Minibinder design against probable N-acetyltransferase 14

The target is bacterial probable N-acetyltransferase 14.

Target sequence: MDLLLLADPSEKLIAQYLRRGDCYVAKTEDGDFVGVYVLLPTRPDTAELVNVAVDERHQGNGIGKALVLHAIDTARREGYRTIEAGTGNSSVGQLALYQKCGFRIVGVDLDFFARHYDEPIFENGIRCRDMIRMSQDL

Starting binder sequence: MINIEFKSFAELFELYKSVDSRNAKRILFNMFYVMFYYGFGGKVSFDEFKEEFEENKEEFLKILKKLQ

Predicted starting complex, target first:
Amino acid sequence: MDLLLLADPSEKLIAQYLRRGDCYVAKTEDGDFVGVYVLLPTRPDTAELVNVAVDERHQGNGIGKALVLHAIDTARREGYRTIEAGTGNSSVGQLALYQKCGFRIVGVDLDFFARHYDEPIFENGIRCRDMIRMSQDL
Amino acid sequence: MINIEFKSFAELFELYKSVDSRNAKRILFNMFYVMFYYGFGGKVSFDEFKEEFEENKEEFLKILKKLQ
């Protein structure tokens, strides 16, 4: 499968133009992997916080909040005026986390996951269907 | 105490290879998908990316480095 950008040379050039996300990794003092996030420039003056995740061995210790707060501070220091985030309708813990960190719900992309994934996704006993769009002014 | 640091795609790929936790590998794999998805205009499904990534890791790393 030539999925990896070789099917359309002009899309490869455009992709090289599009902002690539900055990836951040969290580790313990001993070097153990803890979690990640990606900060992705999506529009002028706007960054999106994507892919916030904490390894299960380290969950429940405030690390998710630390990652989100670090991302907000990073986006502010880099001169962005808005940070956006999204989470599935079924991800109630992440929805709570983002709101605790100052994000507000600003929209819903109905059926986002049905359009982008072939298999149904379930989380917390809830079918994941919609992308909850969130943002915070910096 | 945790340390949060920027990592290049090459460093992330080496980390992906070195972690032995299934959960950690899944987290890093999803991060690669997200980066690839947005780097190429949202034209890659998760299942297509997963198949290509597993089959062509070294070539995939070269392409991902171009997105840095």

Nothing here is measured experimentally: all structures and binding effects are computational predictions.

1. Versus the starting design, the E5V, M31L, F49M variant is probably the weaker binder. Met31, in the binder's second helix, lies against target Cys23, Val36 and Val38. Leucine keeps the valines but trades Cys23 for Asn51, so its branched shape may fit this hydrophobic patch less well. Binder Val5 retains the backbone hydrogen bond to target Val25, and position 49 loses only a marginal contact with target Leu3. The starting design remains the running best.

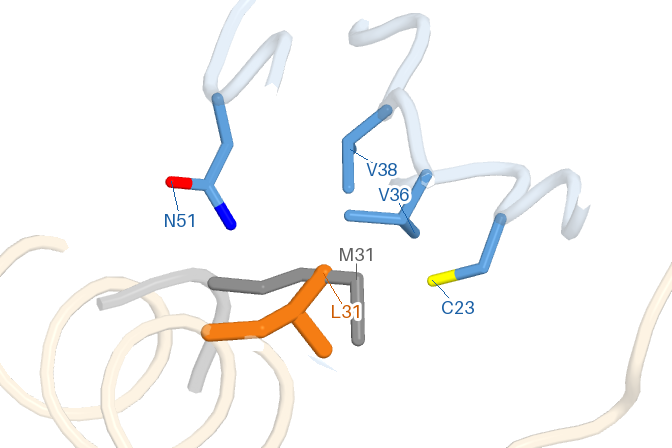
M31L beside target Cys23, Val36, Val38 and Asn51, with the old side chain in gray, the new one in orange and target residues in blue. Each close-up shows one of several predicted models, with close polar atoms joined by dashes; the description keeps to bonds found in a majority of the models.

2. The predictions suggest that A24T with M35L leaves affinity for the target higher. Both sites are in the binder's second helix. Thr24 stays against target Phe33, as alanine does, and adds a hydrogen bond to target Asp55. A small side chain with a hydroxyl plausibly suits this border between aromatic and acidic surface. Leu35 keeps methionine's contacts with target Gly21, Cys23 and Val38. Either mutation could be responsible, and both are carried forward.

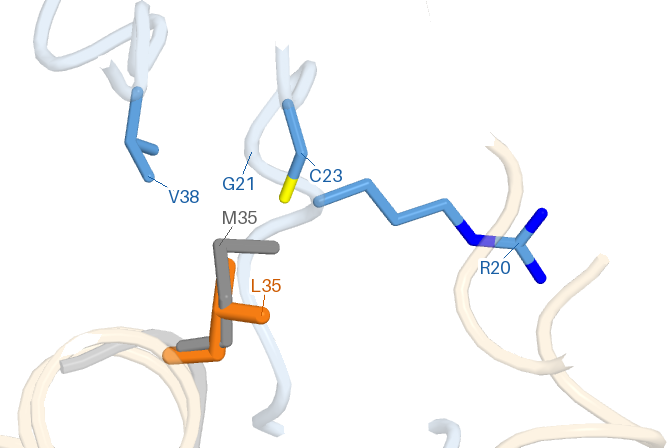
M35L with target Arg20, Gly21, Cys23 and Val38.

3. Under N23H, G42S and L67F, the computed affinity moves downward. At the start of the binder's second helix, His23 hydrogen-bonds to target Glu56, whereas asparagine bonds to Asp55. Near the binder's C-terminus, Phe67 keeps target Leu18, adds Ala15 and shifts a backbone hydrogen bond from Arg20 to Arg19. Loop position 42 loses a faint contact with target His116. Binder Ile27 and Met31 both come away from target Val36, hinting that the larger residues disturb the helix's seating. The variant is dropped.

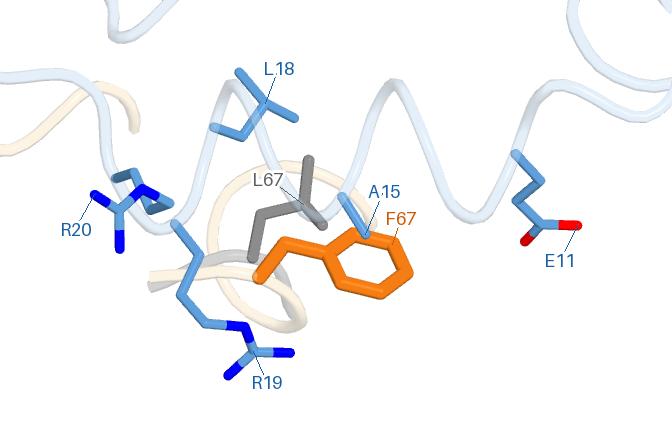
L67F with target Glu11, Ala15, Leu18, Arg19 and Arg20.

4. The L28Y, N56Q variant is predicted to bind far less tightly than the running best. No reliable bound arrangement emerges, so its contacts are unknown. In the running best, binder Leu28 rests on target Phe33, while Asn56, in the third helix, only grazes target Leu4. A bulky tyrosine may not fit where leucine sits, although a contribution from N56Q cannot be excluded. Neither is kept.

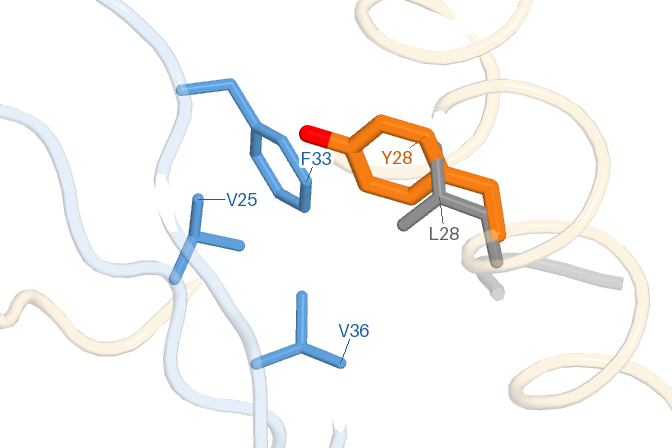
L28Y with target Val25, Phe33 and Val36.

5. The predicted effect of F6R with F9I is about neutral for binding. In the binder's strand, Arg6 lies against target Asp22 and Tyr24 as phenylalanine does, and adds a salt bridge to Asp22. In the first helix, Ile9 only brushes target Leu18 and Cys23, giving up phenylalanine's firmer hold on Cys23. A gain in charge pairing may offset a loss of packing, or both may matter little. The running best is unchanged.

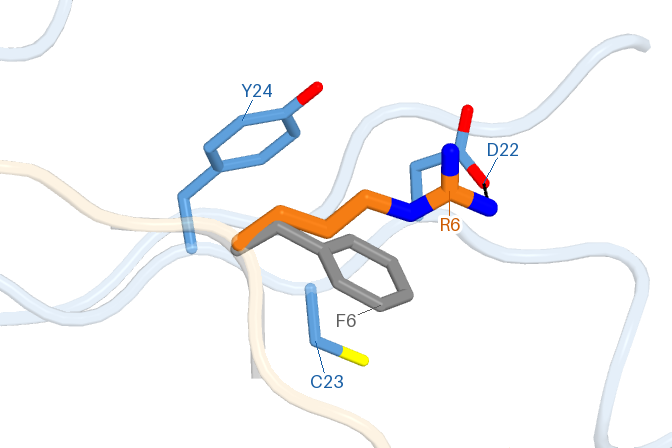
F6R with target Asp22, Cys23 and Tyr24.

6. N23S with M31G is a large predicted loss for binding. The variant has no dependable pose on the target. Glycine removes the binder side chain that covers target Cys23, Val36 and Val38, and its flexibility tends to destabilize helices. Serine shortens binder Asn23, which bonds to target Asp55 and lies against Glu56. Together they may loosen the second helix, and both are discarded.

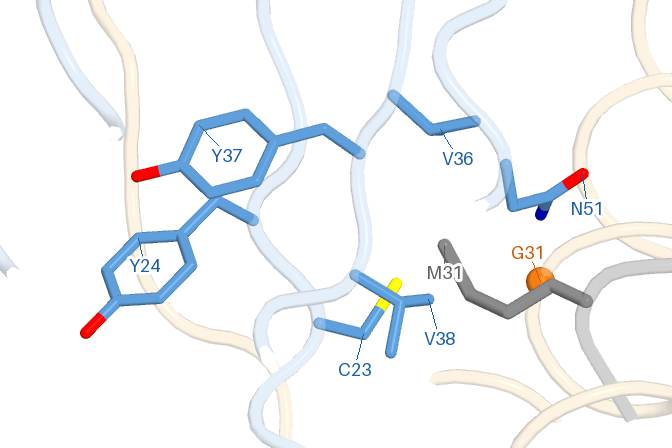
M31G with target Cys23, Tyr24, Val36, Tyr37, Val38 and Asn51.

7. Versus the running best, the N3H, L35M variant is probably a much weaker binder. His3, in the binder's strand, keeps the backbone hydrogen bond to target Lys27. Restoring methionine at position 35 preserves the contacts with target Gly21, Cys23 and Val38. Elsewhere, binder Phe9 gains target Leu18, and binder Leu67 loses its bond to target Arg20. These small shifts do not explain so large a drop. Asn3 and Leu35 stay.

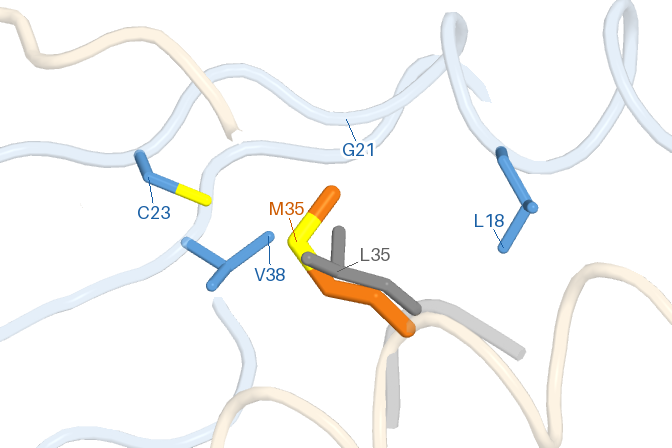
L35M with target Leu18, Gly21, Cys23 and Val38.

8. In the models, S21N with E59R leaves affinity higher. Glu59, in the binder's third helix, has no stable target contact. Arginine forms salt bridges with target Asp8 and Glu11, lies against Leu4 and hydrogen-bonds to its backbone. Replacing a negative charge with a long, positive side chain beside this acidic patch is the likeliest source of the gain, though it is not tested alone. Binder loop residue Asn21, like serine, merely skims target Asp55 and Arg57. Both mutations join the running best.

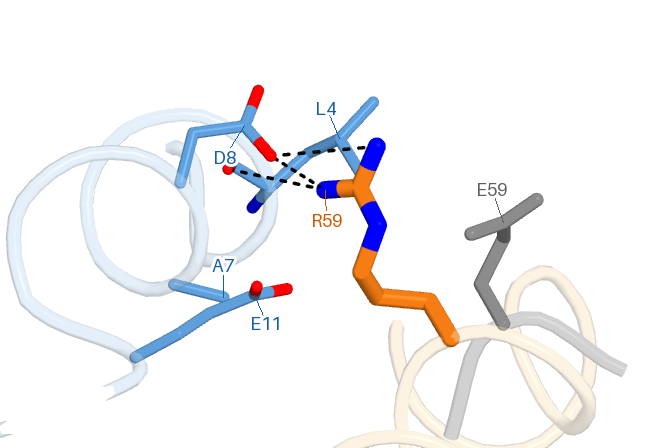
E59R with target Leu4, Ala7, Asp8 and Glu11.

9. Under F6K and I27A, predicted affinity falls. Ile27, in the binder's second helix, sits against target Phe33, Ala53 and Asp55, whereas alanine scarcely reaches Ala53 and Asn51. Binder Lys6 keeps target Tyr24 and gains a salt bridge to Asp22. Since similar pairing at position 6 accompanies a neutral result in variant 5, the missing hydrophobic bulk at 27 is the more plausible cause. The pair is not carried forward.

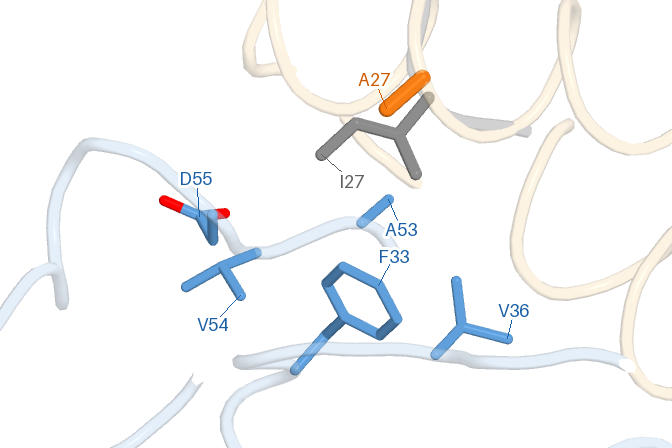
I27A with target Phe33, Val36, Ala53, Val54 and Asp55.

10. The N23S, E52M variant is expected to bind much less tightly than the running best. Binder Asn23 lies against target Asp55 and Glu56, and serine forms hydrogen bonds to both. In the third helix, Met52 removes a likely repulsion from target Asp2 but loses most of glutamate's contact with Leu3. The polar changes look helpful and do not account for the result. Lost contacts elsewhere may matter, including the salt bridge from binder Glu5 to target Lys27. The variant is rejected.

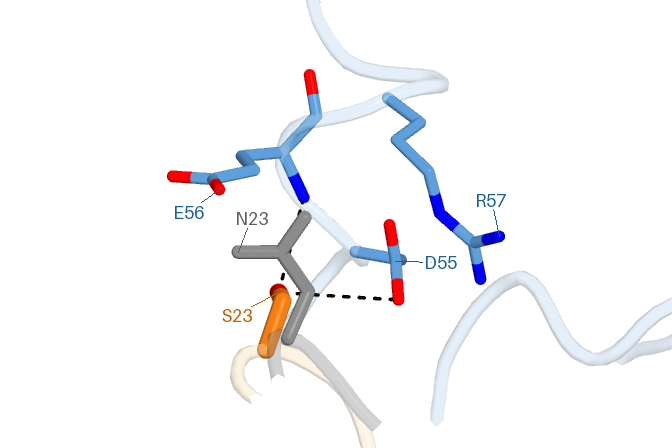
N23S with target Asp55, Glu56 and Arg57.

11. The computed effect of I27A with N30S is strongly unfavorable for binding. Alanine again gives up binder Ile27's packing against target Phe33, Ala53 and Asp55, and this time binder Leu28 also leaves Phe33. Ser30, a turn along the same helix, makes only a glancing contact with target Asn51, where asparagine has nothing steady. Together with variant 9, this suggests that position 27 needs a substantial hydrophobic side chain. The running best stands.

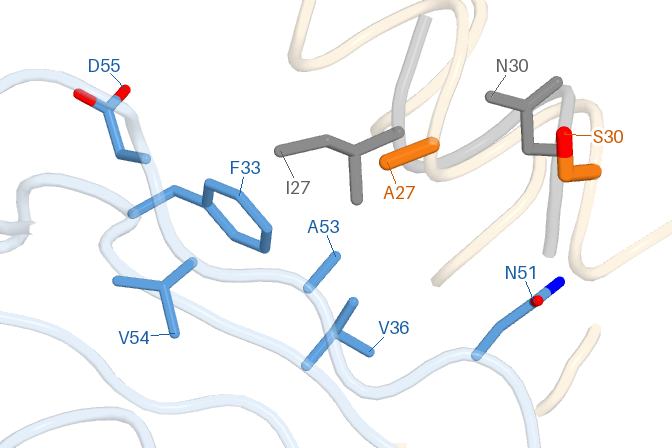
I27A and N30S with target Phe33, Val36, Asn51, Ala53, Val54 and Asp55.

12. I4L with K7W is a predicted loss for binding. Ile4 reaches from the binder's strand to target Tyr24, Ala26, Ala66, Leu67 and His70. Leucine loses Tyr24 and Ala66, so isoleucine's branching close to the backbone may fill this pocket better. Just past the strand, binder Trp7 keeps the backbone bond to target Cys23 and the contact with Val25. It also packs against target Lys27 where lysine places a like charge, but any benefit is outweighed. Neither mutation is retained.

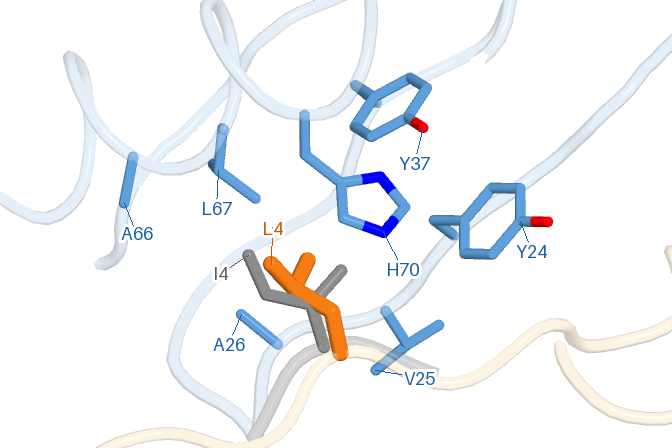
I4L with target Tyr24, Val25, Ala26, Tyr37, Ala66, Leu67 and His70.

13. Versus the running best, the L28S, F46Y variant is probably far weaker, and it cannot be placed on the target with confidence. Serine removes the hydrophobic side chain with which binder Leu28 meets target Phe33. Phe46, at the start of the binder's third helix, lies against target Tyr117 and shares a backbone hydrogen bond with His116, and an added hydroxyl might be hard to accommodate there. Variant 4 also casts suspicion on position 28, without isolating it. Both mutations are dropped.

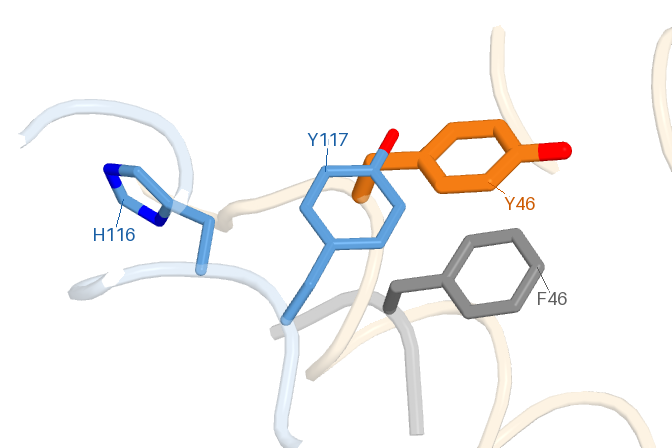
F46Y with target His116 and Tyr117, shown with the variant laid onto the earlier design's pose.

14. It would seem from the predictions that N3L, F6K and L67A leave affinity much higher. Binder Lys6 keeps phenylalanine's contact with target Tyr24 and adds a salt bridge to Asp22. Binder Leu3 retains the backbone bond to target Lys27. Binder Ala67 still meets target Ala15, Leu18 and Arg19, while binder Ile63 gains Ala15 and Gln68 gains a backbone bond to Arg19. A smaller residue at 67 may let the third helix settle closer. Variants 5 and 9 also have the salt bridge without improving, so it is unlikely to be the whole explanation. All three mutations are carried forward.

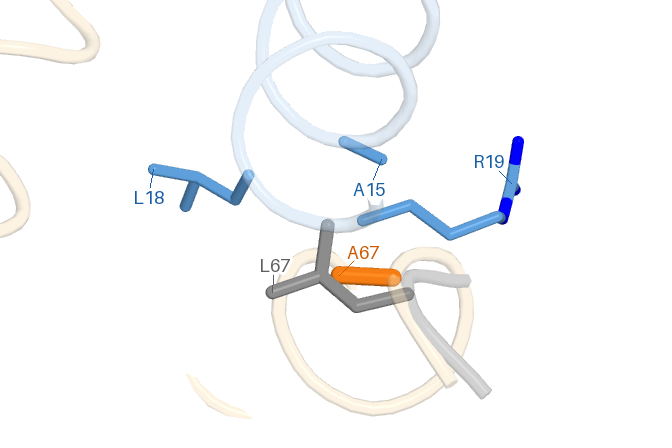
L67A with target Ala15, Leu18 and Arg19.

15. Under M31G, V34A and S45T, the modelled affinity moves downward. Binder Met31 now covers target Val36, Val38 and Asn51, and glycine leaves only a trace of the Asn51 contact. In the same helix, Ala34 still touches target Val50, and binder loop residue Thr45 stays against target His116. The uncovered valines are the clearest structural loss and the likely cause. The running best is kept.

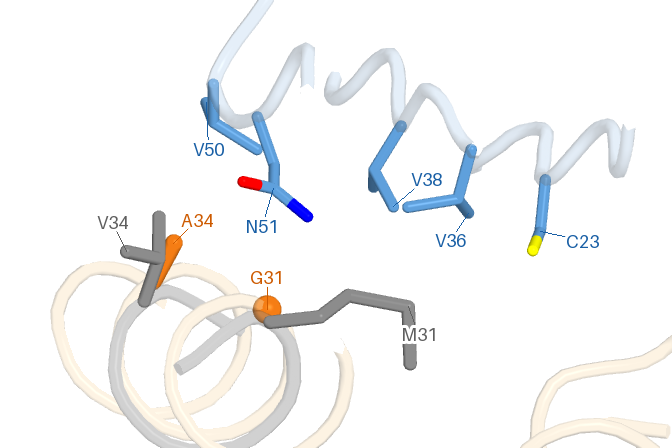
M31G and V34A with target Cys23, Val36, Val38, Val50 and Asn51.

16. The L28A, N30S variant is predicted to bind far less tightly than the running best. Binder Ala28 no longer reaches target Phe33, and Ser30 adds only a slight touch on target Asn51. Farther along the helix, binder Tyr38 loses target Leu40 and Thr42. Every replacement of Leu28 so far accompanies a large drop, suggesting that its size and hydrophobicity both matter. However, N30S also appears in the large drop of variant 11 and may share the blame. Neither is adopted.

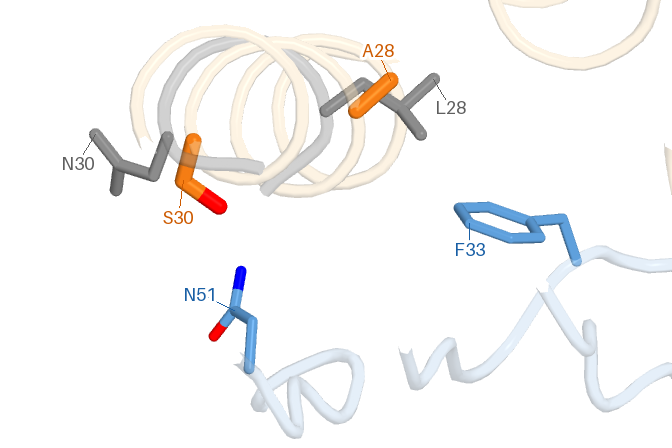
L28A and N30S with target Phe33 and Asn51.

17. The predicted effect of M31G with V44I is unfavorable for binding. Binder loop residue Ile44 contacts target Leu3 just as valine does, while Gly31 again abandons target Val36 and Val38. Binder Leu12 picks up Val36 but loses Val25. The same loss of packing alongside different mutations in variant 15 strengthens the case for Met31, and the variant is set aside.

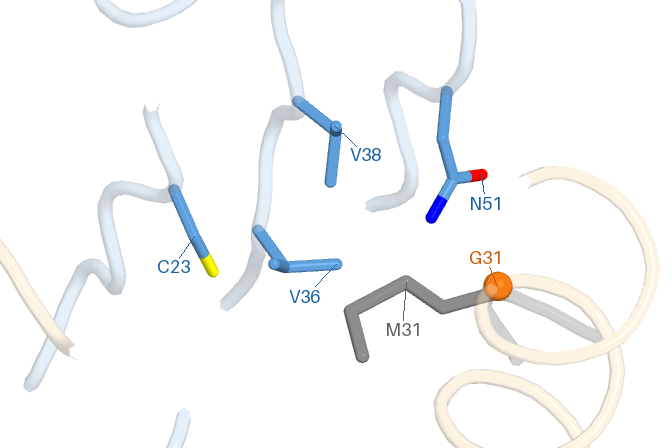
M31G with target Cys23, Val36, Val38 and Asn51.

18. K7Y, N23S and K66L together are a computed loss for binding. Binder Tyr7 keeps its contacts with target Cys23 and Val25, and replaces the like-charge approach to Lys27 with packing and a hydrogen bond. Binder Ser23 adds hydrogen bonds to target Asp55 and Glu56. In the third helix, Leu66 keeps the backbone bond to target Arg19 and adds Ala15. These local gains do not explain the outcome, but binder Phe40 loses target Leu3 and Leu6, and binder Ile4 loses target Ala66, which may cost more. The mutations are not kept.

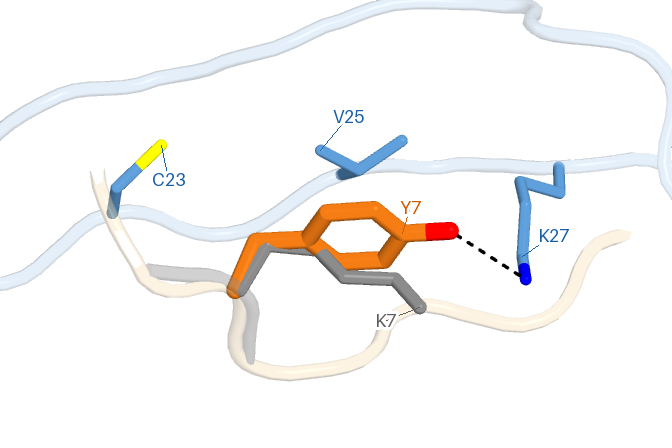
K7Y with target Cys23, Val25 and Lys27.

19. Versus the running best, the L3V, N56S variant is probably a much weaker binder. Binder Val3 preserves the backbone hydrogen bond to target Lys27, and Ser56 loses only asparagine's fleeting contact with target Leu4. Elsewhere, binder Ile4 loses target Ala66 and binder Phe9 loses target Cys23. The size of the drop is not evident from the mutated sites, and effects on the binder's own fold are possible. The variant is discarded.

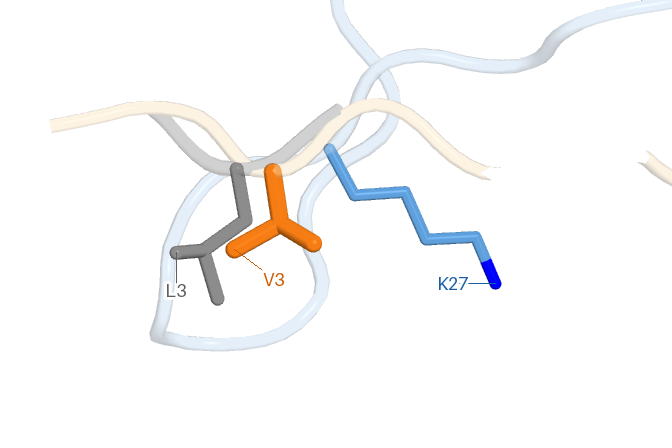
L3V with target Lys27.

The best design overall is variant 14, predicted to bind far more strongly than the starting design and to form a well-defined interface. It carries N3L, F6K, S21N, A24T, M35L, E59R and L67A.

Final binder sequence: MILIEKKSFAELFELYKSVDNRNTKRILFNMFYVLFYYGFGGKVSFDEFKEEFEENKERFLKILKKAQ

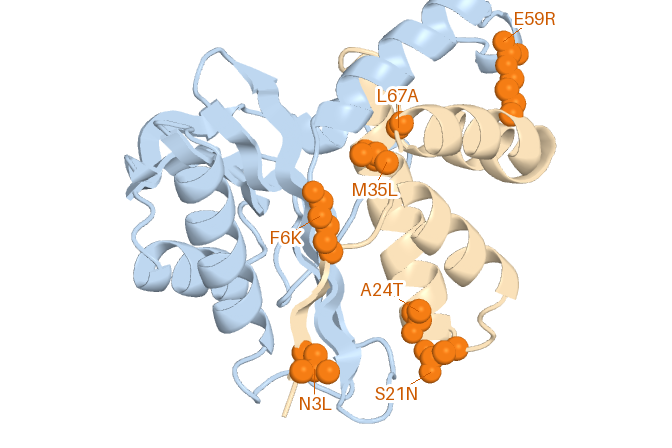
The final complex, with the target in pale blue, the binder in pale orange and side chains that differ from the start as orange spheres.

For this target, the predictions favor a binder strand whose backbone pairs with target Cys23, Val25 and Lys27, with Ile4 filling the pocket beside target Ala26, Leu67 and His70. They also favor substantial hydrophobic side chains along the second helix: binder Ile27 and Leu28 on target Phe33, and binder Met31 over target Val36 and Val38. Binder Leu35, Tyr37, Tyr38, Phe40 and Phe46 extend the interface toward target Leu40, Leu3, His116 and Tyr117, although their individual contributions are unresolved.

Around this core, the favored design puts positive side chains opposite acidic ones, with binder Arg59 and Lys62 at target Asp8 and Glu11, and binder Lys6 at target Asp22. It has small residues at binder positions 24 and 67, and leucine at 3 for reasons the contacts leave unclear.

The predictions argue against shrinking binder positions 27, 28 or 31, or putting tyrosine at 28. Variants with aromatics at 7 or replacements for Asn23, Asn30 or Asn56 also fare worse, and extra hydrogen bonds do not reliably make up for lost packing. Because every variant combines mutations, these preferences are inferences, and are best supported where they recur.